# Antibody mutations at the surface of a Pseudomonas DUF2845 protein

The target was a DUF2845 domain-containing protein from an unclassified Pseudomonas: MKLNIWMIGVALMLAASGNDQASMRCASGLIDEGDTISAVVSRCGQPANRRVSAPAVNADGVQAYKSVTVEDWVYGPANGLYQYLRFIDGKLVSIRSARK

The starting antibody Fv, with heavy and light chains each numbered sequentially, was: VH: DVQLQESGPSLVKPSQTLSLTCSVTGDSLTLGLWSWIRKFPGNRLEYMGFVSSSGSTYYNPSLKSRISITRDTSKNQYYLDLNSVTTEDTATYYCANLILPYWGQGTLVTVSA VL: DIVLTQSPATLSVTPGNSVSLSCRASQSVEDYLHWYQQKSHESPRLLIKYASIRESGIPSRFSGSGSGTDFTLSINSVETEDFGMYFCQQDFTKPYTFGGGTKLEIK

Predicted structure:
């Protein structure tokens, strides 16, 4: 079965080795898993890097069944620390931190 | 194809702990917010909480002292424990991932002496 | 908590006619408002996400509009399979909440 396999594969390419977190402190407050994109931008500002993976489409150009938009955002570096956020259809589902 | 299936007792006595299992097939628990939602008699729906792919949890404040949501990624299952139930906890319980979305079939749990 | 008020509670319609269902939020949810259908003995089925985006596989006779506090689900030319409960749901802020539902029934 290939439901969202393309989107899952793209999402996994951005998973850095690091620590999973439930929340992240930003200049204007905390963000938590389950928060909206607008809440994250409001509290943390624009990310240093933003990658958007559009929903998968069939050969006819129609959106595939149960496909979703995946966004991978990077904040930092701040003192060598990067923070990687993943959104699925506009909802924050993962926060990971790592040093490079 | 992704399937979610609730399992657990259909009858629980007051003051006991309601324990349910959601079994997920066709996908892993690595993506999204894995939730419990209940529907009371009279069609009122309540979002109870989630466990995330990182293992972090969120609980509706209305249930905070009584609810626990956990997961076992090796079994591809996540769980609901609701302590100290009363007859007001009688409802159909669904496991769900609202973002992808997926819903289980639902399981009716009756709390009765 | 954000309260979602759905109206009417029951809507009787002859198949082939068009209807509109209302959902009003007690404070702005921006466009984080989603519409579900639930038929007897079935789990909820997502129809419209983010106020106006039809989920894949949902017939084009379903459409959604609105933003902020006032939202509408429209069904053009209701078909017999459309009868059942309709719920709005917000995930703008925790706790996420559902409306009380509108029952769509045959006239």
């Amino acid at each position: 079965m290939k439901l969202n396999i393309w989107m899952i594969g793209v999402a996994l390419m951005l998973a850095a080795s690091g620590n999973d977190q439930a929340s992240m402190r930003c200049a204007s407050g905390l963000i938590d898993e389950g928060d909206t994109i607008s809440a994250v931008v409001s509290r943390c500002g624009q990310p240093a890097n933003r990658r958007v993976s559009a929903p998968a489409v069939n050969a006819d150009g129609v959106q595939a069944y149960k496909s979703v938009t995946v966004e991978d955002w990077v904040y930092g570096p701040a003192n060598g620390l990067y923070q990687y956020l993943r959104f699925i259809d506009g909802k924050l589902v993962s926060i990971r931190s790592a040093r490079k | 194809d992704v399937q979610l299936q609730e399992s657990g007792p259909s009858l629980v006595k007051p003051s006991q702990t309601l324990s349910l299992t959601c079994s997920v097939t066709g996908d892993s628990l690595t993506l999204g917010l894995w939730s419990w939602i209940r529907k009371f008699p009279g069609n009122r729906l309540e979002y109870m909480g989630f466990v995330s792919s990182s293992g972090s949890t969120y609980y509706n404040p209305s249930l905070k002292s009584r609810i626990s949501i956990t997961r076992d990624t090796s079994k591809n299952q996540y769980y609901l424990d609701l302590n100290s139930v009363t007859t007001e906890d009688t409802a159909t319980y669904y496991c769900a991932n609202l973002i992808l979305p997926y819903w289980g079939q639902g399981t009716l749990v009756t709390v009765s002496a | 908590d954000i309260v979602l008020t759905q109206s009417p509670a029951t809507l009787s319609v002859t198949p082939g006619n068009s209807v509109s269902l209302s959902c009003r939020a007690s404070q702005s949810v921006e466009d984080y408002l989603h519409w579900y259908q639930q038929k007897s003995h079935e789990s909820p089925r997502l129809l419209i996400k983010y106020a106006s985006i039809r989920e894949s596989g949902i017939p084009s006779r379903f459409s959604g509009s609105g933003s902020g506090t006032d939202f509408t689900l429209s069904i053009n030319s209701v078909e017999t399979e459309d009868f059942g409960m309709y719920f709005c749901q917000q995930d703008f802020t925790k706790p996420y909440t559902f409306g009380g539902g509108t029952k769509l029934e045959i006239k």

All structures and changes in binding described here were computed, not measured.

## Light position 96 and the heavy CDR loops

The first variant combined heavy L29I with light Y96W. Heavy L29 had no steady target contact, while light Y96 in CDR-L3 hydrogen-bonded to target K91 and the backbone of target G34. Predicted binding was improved, and this variant became the template, the design on which further mutations were made. Light W96 packed against those same target residues, heavy I29 remained out of contact, and heavy S53 gained a hydrogen bond to the target V93 backbone. The broader ring may have suited the exposed surface at glycine, but neither mutation was tested alone.

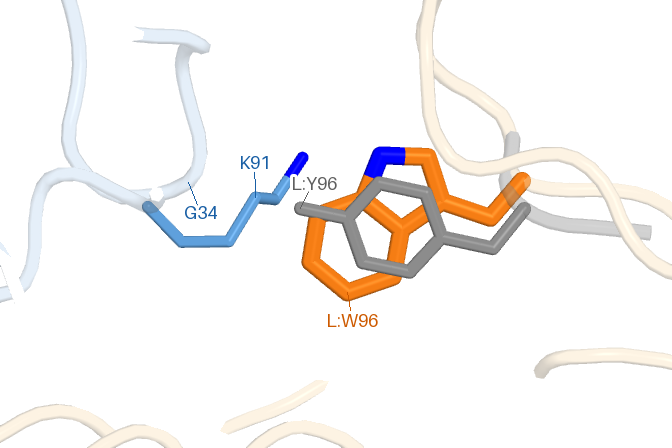
Light Y96W beside target G34 and K91, with the old side chain in gray, the new one in orange and target residues in blue. These views use one predicted model apiece and draw its polar contacts as dashes; some don't hold up in repeat predictions, and the text doesn't count them.

Heavy S52Y replaced a CDR-H2 serine that hydrogen-bonded to target E33. Computed binding went down sharply. The tyrosine lay against target A22 and E33 without that bond, and although contacts formed elsewhere, heavy L31 and L33 lost their packing on target I88 and V93. The site probably needed a small hydroxyl side chain close to the carboxylate.

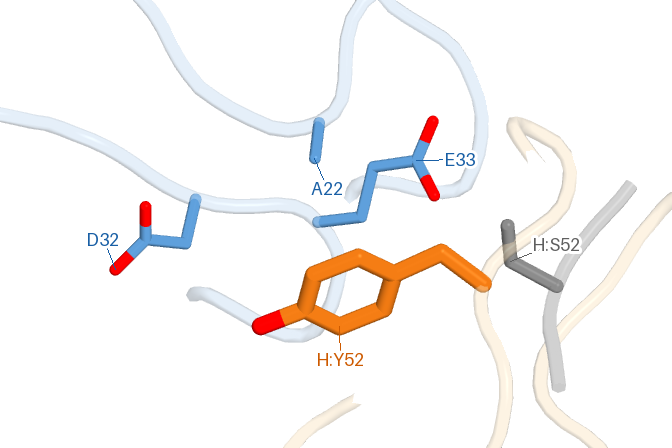
Heavy S52Y with target A22, D32 and E33.

In CDR-H1, heavy L31I altered a leucine resting on target R86 and I88. Predicted binding was essentially unchanged, and the template kept leucine. Isoleucine only grazed target I88, suggesting that the original packing contributed little.

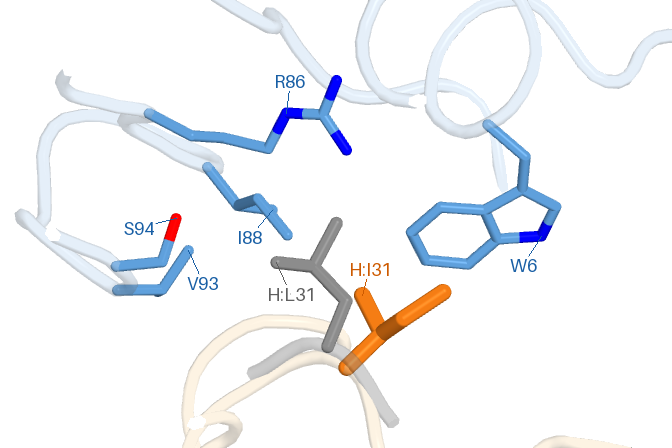
Heavy L31I near target R86, I88 and V93.

Heavy S54Y enlarged a serine that touched target D20 and hydrogen-bonded to target E33. This variant scored below the template. The ring packed against target D20 and S94. Heavy S56 picked up a bond to target E33, but heavy positions 52 and 54 lost theirs, and heavy S53 let go of target V93. The added surface apparently did not make up for the disturbed polar contacts.

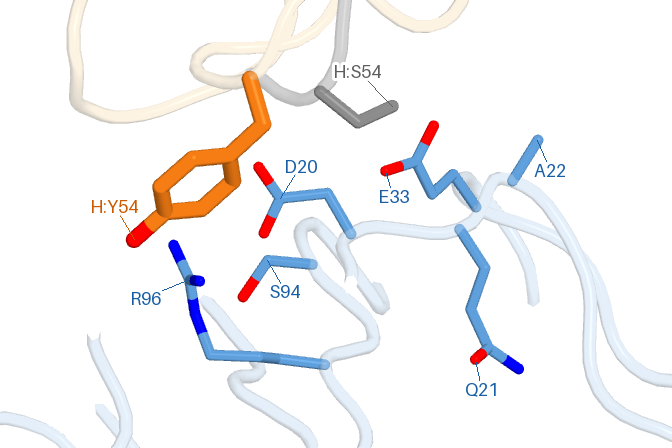
Heavy S54Y among target D20, E33, S94 and R96.

## CDR-L1, CDR-L2 and the CDR-H2 patch

Light S52N changed a CDR-L2 residue with no lasting target contact. Computed binding held about level, and the mutation was not kept. Asparagine made no steady contact either, which likely explained the indifference.

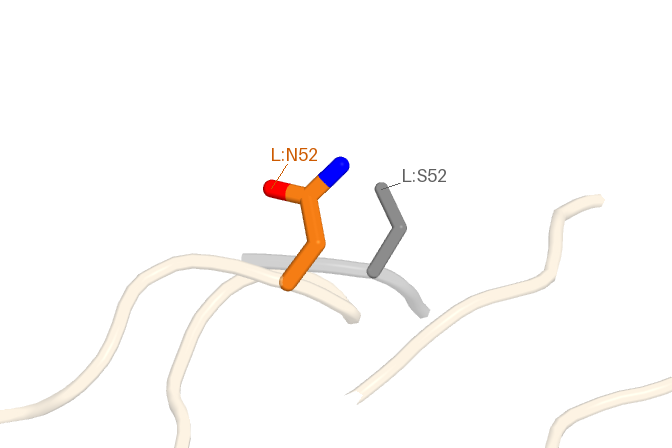
Light S52N, with no target residue near enough to be drawn.

Light Y32F removed the hydroxyl from a CDR-L1 tyrosine lying against target T36. Predicted binding was greatly reduced. The antibody could not be placed reliably on the target, so there were no new contacts to interpret. A polar group may have mattered here, although the template's packing contact did not explain so large a loss.

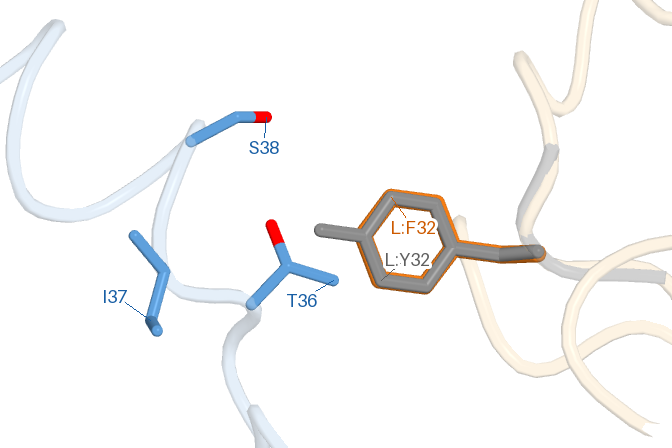
Light Y32F, laid onto the template's pose, beside target T36, I37 and S38.

Heavy S54Y was then paired with light Y50W. The serine had contacted target D20 and E33, while light Y50 rested on target D89 and hydrogen-bonded to its backbone. Computed binding went down. Heavy Y54 packed against target D20, S94 and R96 and hydrogen-bonded to the arginine. Light W50 covered target D89 and G90 but lacked the backbone bond. Since heavy S54Y had been unfavorable alone, the tryptophan's own effect remained unclear.

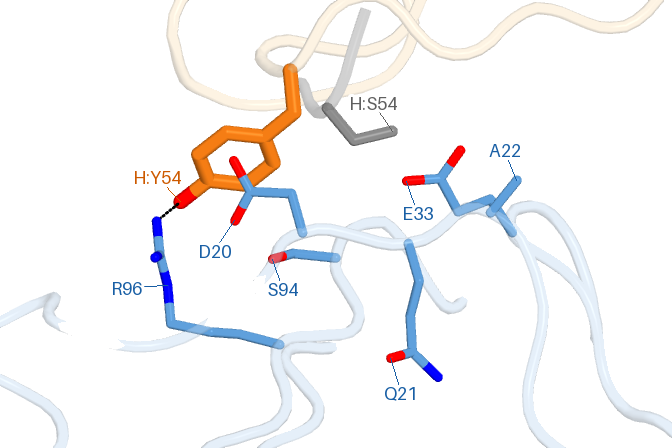
Heavy S54Y in the paired variant, with target D20, E33, S94 and R96.

The next variant carried heavy D27N, at a position without steady contact, and heavy F50W, at a ring that leaned on target E33. It scored below the template. Heavy N27 stayed out of contact, and heavy W50 reached target E33 and G34. Light K94 gained a salt bridge to target D32, but target K91 lost a backbone hydrogen bond with light D91 and its packing against light W96. The larger ring may have crowded its neighbors, though its effect was not isolated.

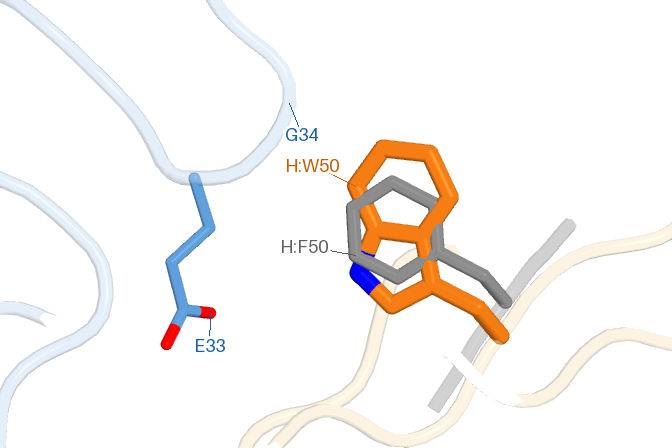
Heavy F50W next to target E33 and G34.

Heavy S53Y and light E30H replaced residues that hydrogen-bonded to the target V93 backbone and to target S38, respectively. Predicted binding was strongly reduced. Neither new side chain held a steady contact. Losing those bonds plausibly outweighed a new one between heavy S56 and target E33, but the cost could not be divided between the mutations.

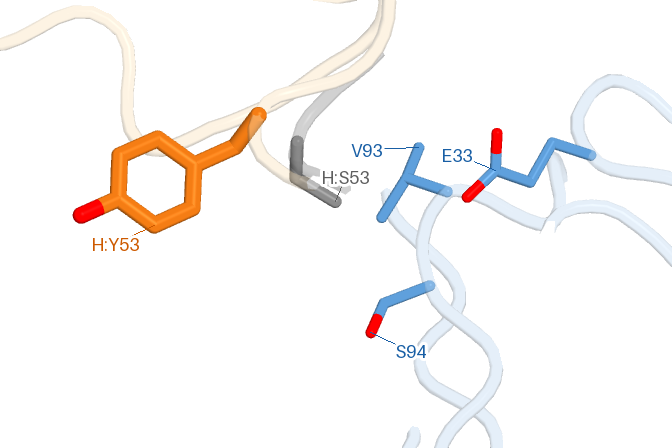
Heavy S53Y with target E33, V93 and S94.

## CDR-H2 and the CDR3 loops

Heavy S52T came with the reversion light W96Y. In the template, heavy S52 bonded to target E33 and light W96 lay over target G34 and K91. Computed binding went down. Light Y96 recovered its bond to the target G34 backbone, but heavy T52 only brushed target E33 and V93, and heavy S53 and S54 lost their hydrogen bonds. Even an added methyl group may have upset the serine loop, although removing the tryptophan could also have contributed.

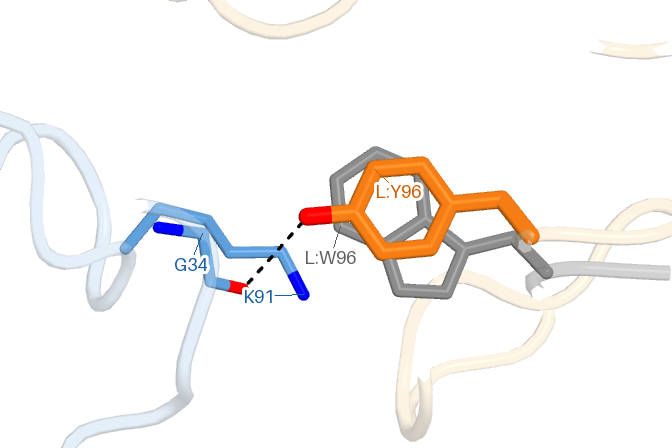
Light W96Y beside target G34 and K91.

Heavy S53D and heavy L100P changed the serine bonded to the target V93 backbone and a CDR-H3 leucine that skimmed target K66, V68 and I88. The pair scored below the template. The pose shifted, with heavy D53 against target W6, heavy P100 against target V68, and other heavy residues meeting target I5 and G9. Aspartate normally cannot donate a side-chain hydrogen bond and proline restricts a loop, so either could have prompted the move.

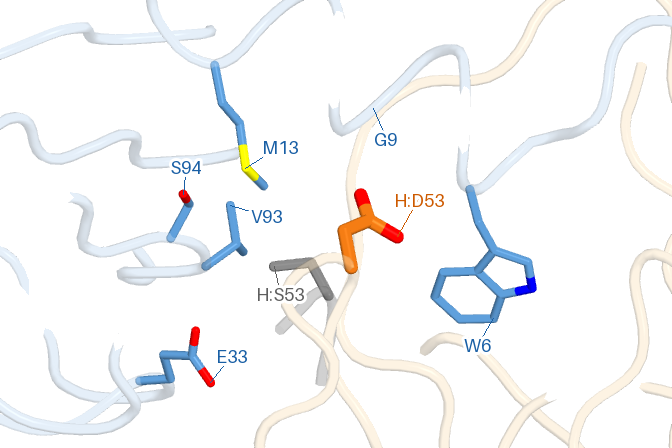
Heavy S53D with target W6, E33 and V93 among the surrounding residues.

## Around target T36 and the edges of the interface

Light Y32D put a short acidic side chain in place of the ring on target T36. Predicted binding was improved, and this variant became the template. In a shifted pose, the aspartate both packed against target T36 and hydrogen-bonded to it. Heavy L33 moved from target V93 to G34, heavy S56 bonded to target E33, and light E30 settled against target S38, while heavy F50 and S53 lost contacts. A compact acceptor probably matched the threonine hydroxyl better than a long aromatic residue did.

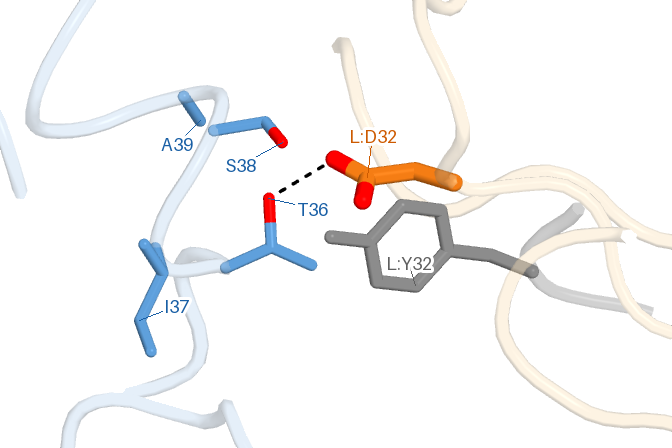
Light Y32D beside target T36, I37, S38 and A39.

Heavy L31I was tried on this template, where the leucine no longer had a steady contact. Computed binding stayed about the same, and leucine was retained. Isoleucine again made only glancing contact with target I88, consistent with a peripheral position.

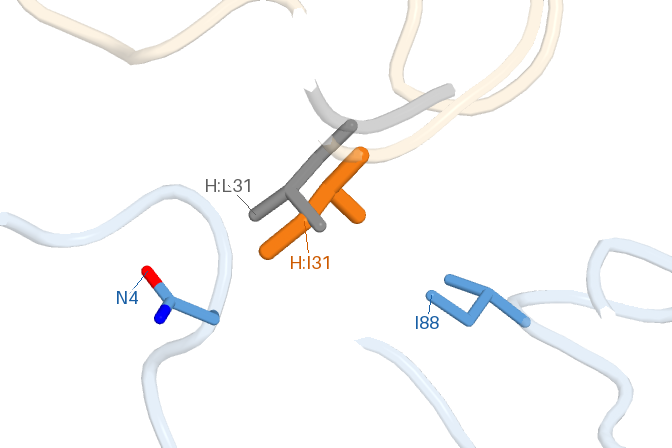
Heavy L31I near target N4 and I88.

Light D32E lengthened the acid bonded to target T36, while light W96F shrank the ring resting on target G34. The variant scored far below the template. Light E32 hydrogen-bonded to target T36 and S38, but light F96 scarcely reached target G34. Heavy L33 also left that glycine, and light Y50 lost a bond to the target G90 backbone. Poorer coverage of the glycine, altered spacing from the longer acid, or both could have been responsible.

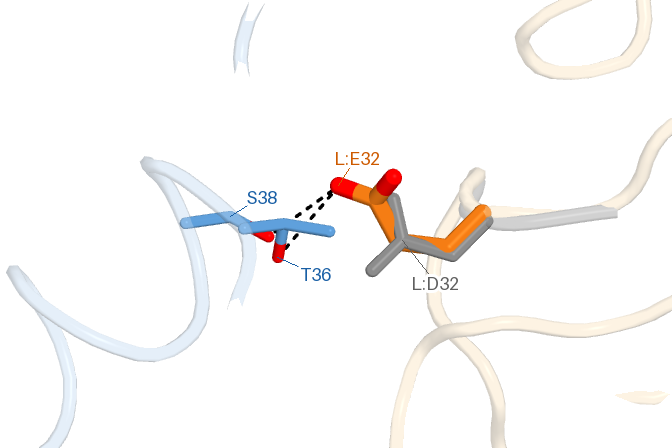
Light D32E with target T36 and S38, the template laid onto the variant's pose.

Heavy P101A replaced a CDR-H3 proline that had no steady contact in this template. Predicted binding was effectively unchanged, so proline stayed. Alanine lightly touched target K66, which also gained a backbone hydrogen bond with heavy L100 and packing from heavy Y102. Contacts with this loop lysine seemed to be worth little.

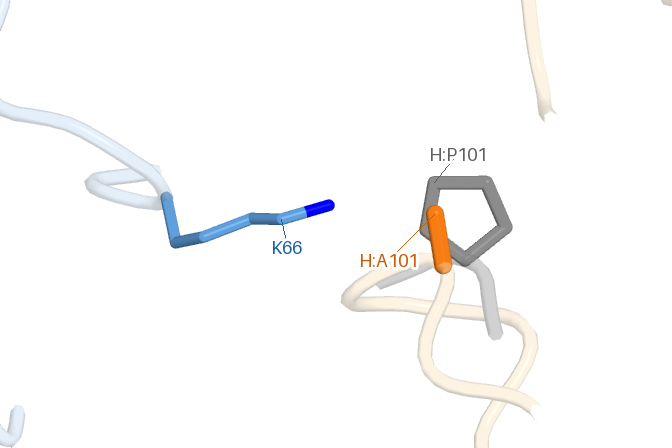
Heavy P101A next to target K66.

## The target loop from E33 to T36

Heavy S52E and heavy S56I replaced serines that each hydrogen-bonded to target E33. Computed binding went down steeply, and no dependable pose emerged. Glutamate would have brought a negative charge toward the target's carboxylate, and isoleucine would have removed a donor. Both were plausible causes, but there was no reliable structure to check them against.

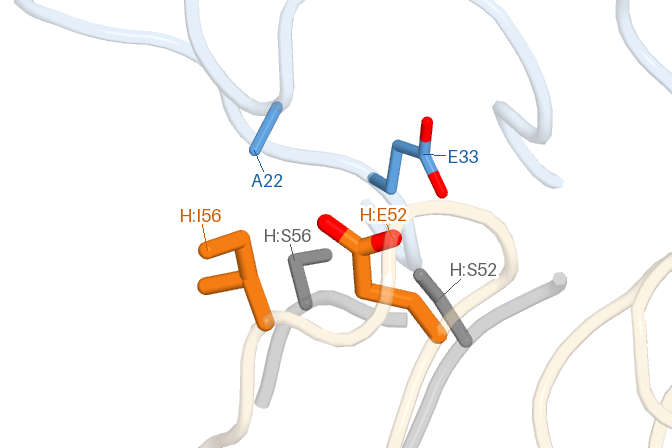
Heavy S52E and S56I with target A22 and E33.

Heavy F50L trimmed a ring that by now only grazed target E33. This variant scored above the template and replaced it. Leucine itself made no steady target contact, but heavy S52 packed against target E33, heavy L33 reached target K91, and heavy S53 regained its bond to the target V93 backbone. The smaller residue probably let its neighbors settle, a reading consistent with the decline in the variant carrying tryptophan here.

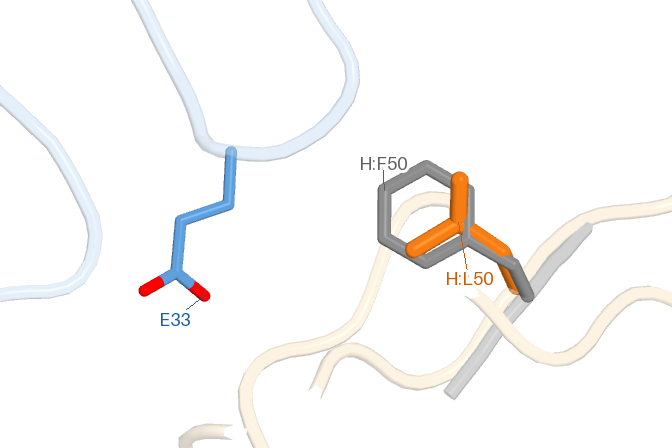
Heavy F50L beside target E33.

Heavy L31V was combined with the reversion light D32Y. The leucine had just brushed target I88, and the aspartate had packed against and bonded to target T36. Predicted binding was greatly reduced. Heavy V31 remained marginal, while light Y32 hydrogen-bonded to target T36 and S38. The pose shifted, however, taking heavy L33 off target G34 and K91 and heavy S56 off target E33. Given the earlier tolerance at heavy position 31, the tyrosine's bulk was the likelier cause.

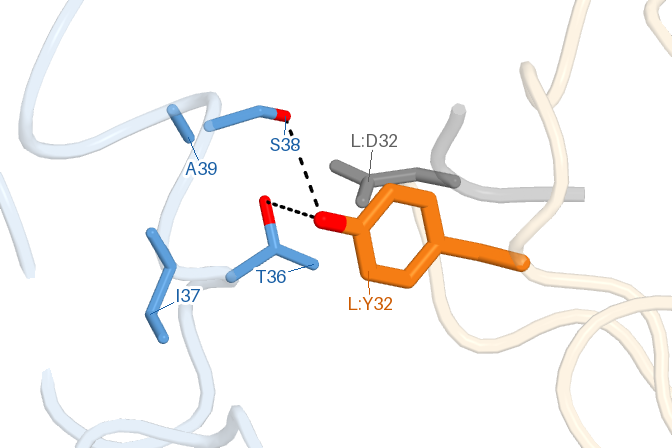
Light D32Y with target T36, I37, S38 and A39.

## The whole interface

The best design was the template carrying heavy L29I and F50L with light Y32D and Y96W. It scored far above the starting antibody, and its interface was predicted with confidence.

Its sequence was: VH: DVQLQESGPSLVKPSQTLSLTCSVTGDSITLGLWSWIRKFPGNRLEYMGLVSSSGSTYYNPSLKSRISITRDTSKNQYYLDLNSVTTEDTATYYCANLILPYWGQGTLVTVSA VL: DIVLTQSPATLSVTPGNSVSLSCRASQSVEDDLHWYQQKSHESPRLLIKYASIRESGIPSRFSGSGSGTDFTLSINSVETEDFGMYFCQQDFTKPWTFGGGTKLEIK

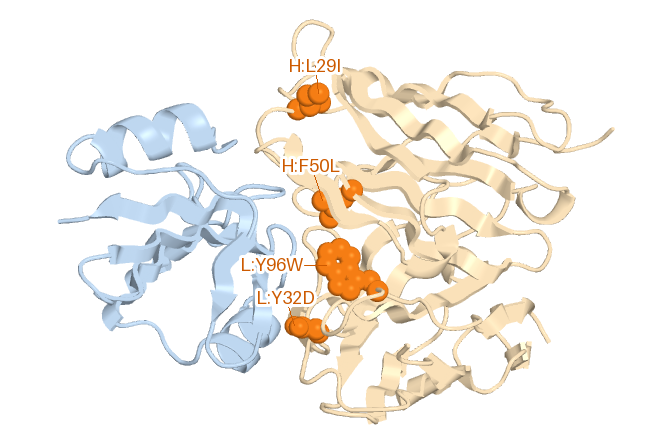
The final complex, with the target in pale blue, the antibody in pale orange and side chains that differ from the start as orange spheres.

The predictions favored small polar side chains around the target loop from E33 to T36. Heavy S52, S54 and S56 offered hydroxyls to target E33, while heavy S53 bonded to the target V93 backbone. Opposite target T36, they favored a short aspartate at light position 32. Leucine was preferred to an aromatic ring at heavy position 50. Tryptophan at light position 96 appeared to suit target G34, although it was only ever changed alongside another residue.

Around this center, the model placed complementary charges: light D91 with target K91, light K49 with target D89, and light K94 with target D32 and D35. Heavy L33, heavy I99, light E30, light Y50 and light F92 supplied packing. None of these was mutated alone, so their importance was inferred mainly from the structure.

The predictions disfavored variants that put bulk or negative charge in the CDR-H2 serine cluster, or a longer or nonpolar residue at light position 32. Conservative changes at heavy positions 31 and 101 and light position 52 made little difference. Overall, they favored side chains that let neighboring contacts stay in place, since a new hydrogen bond at the mutated position often came with lower computed binding.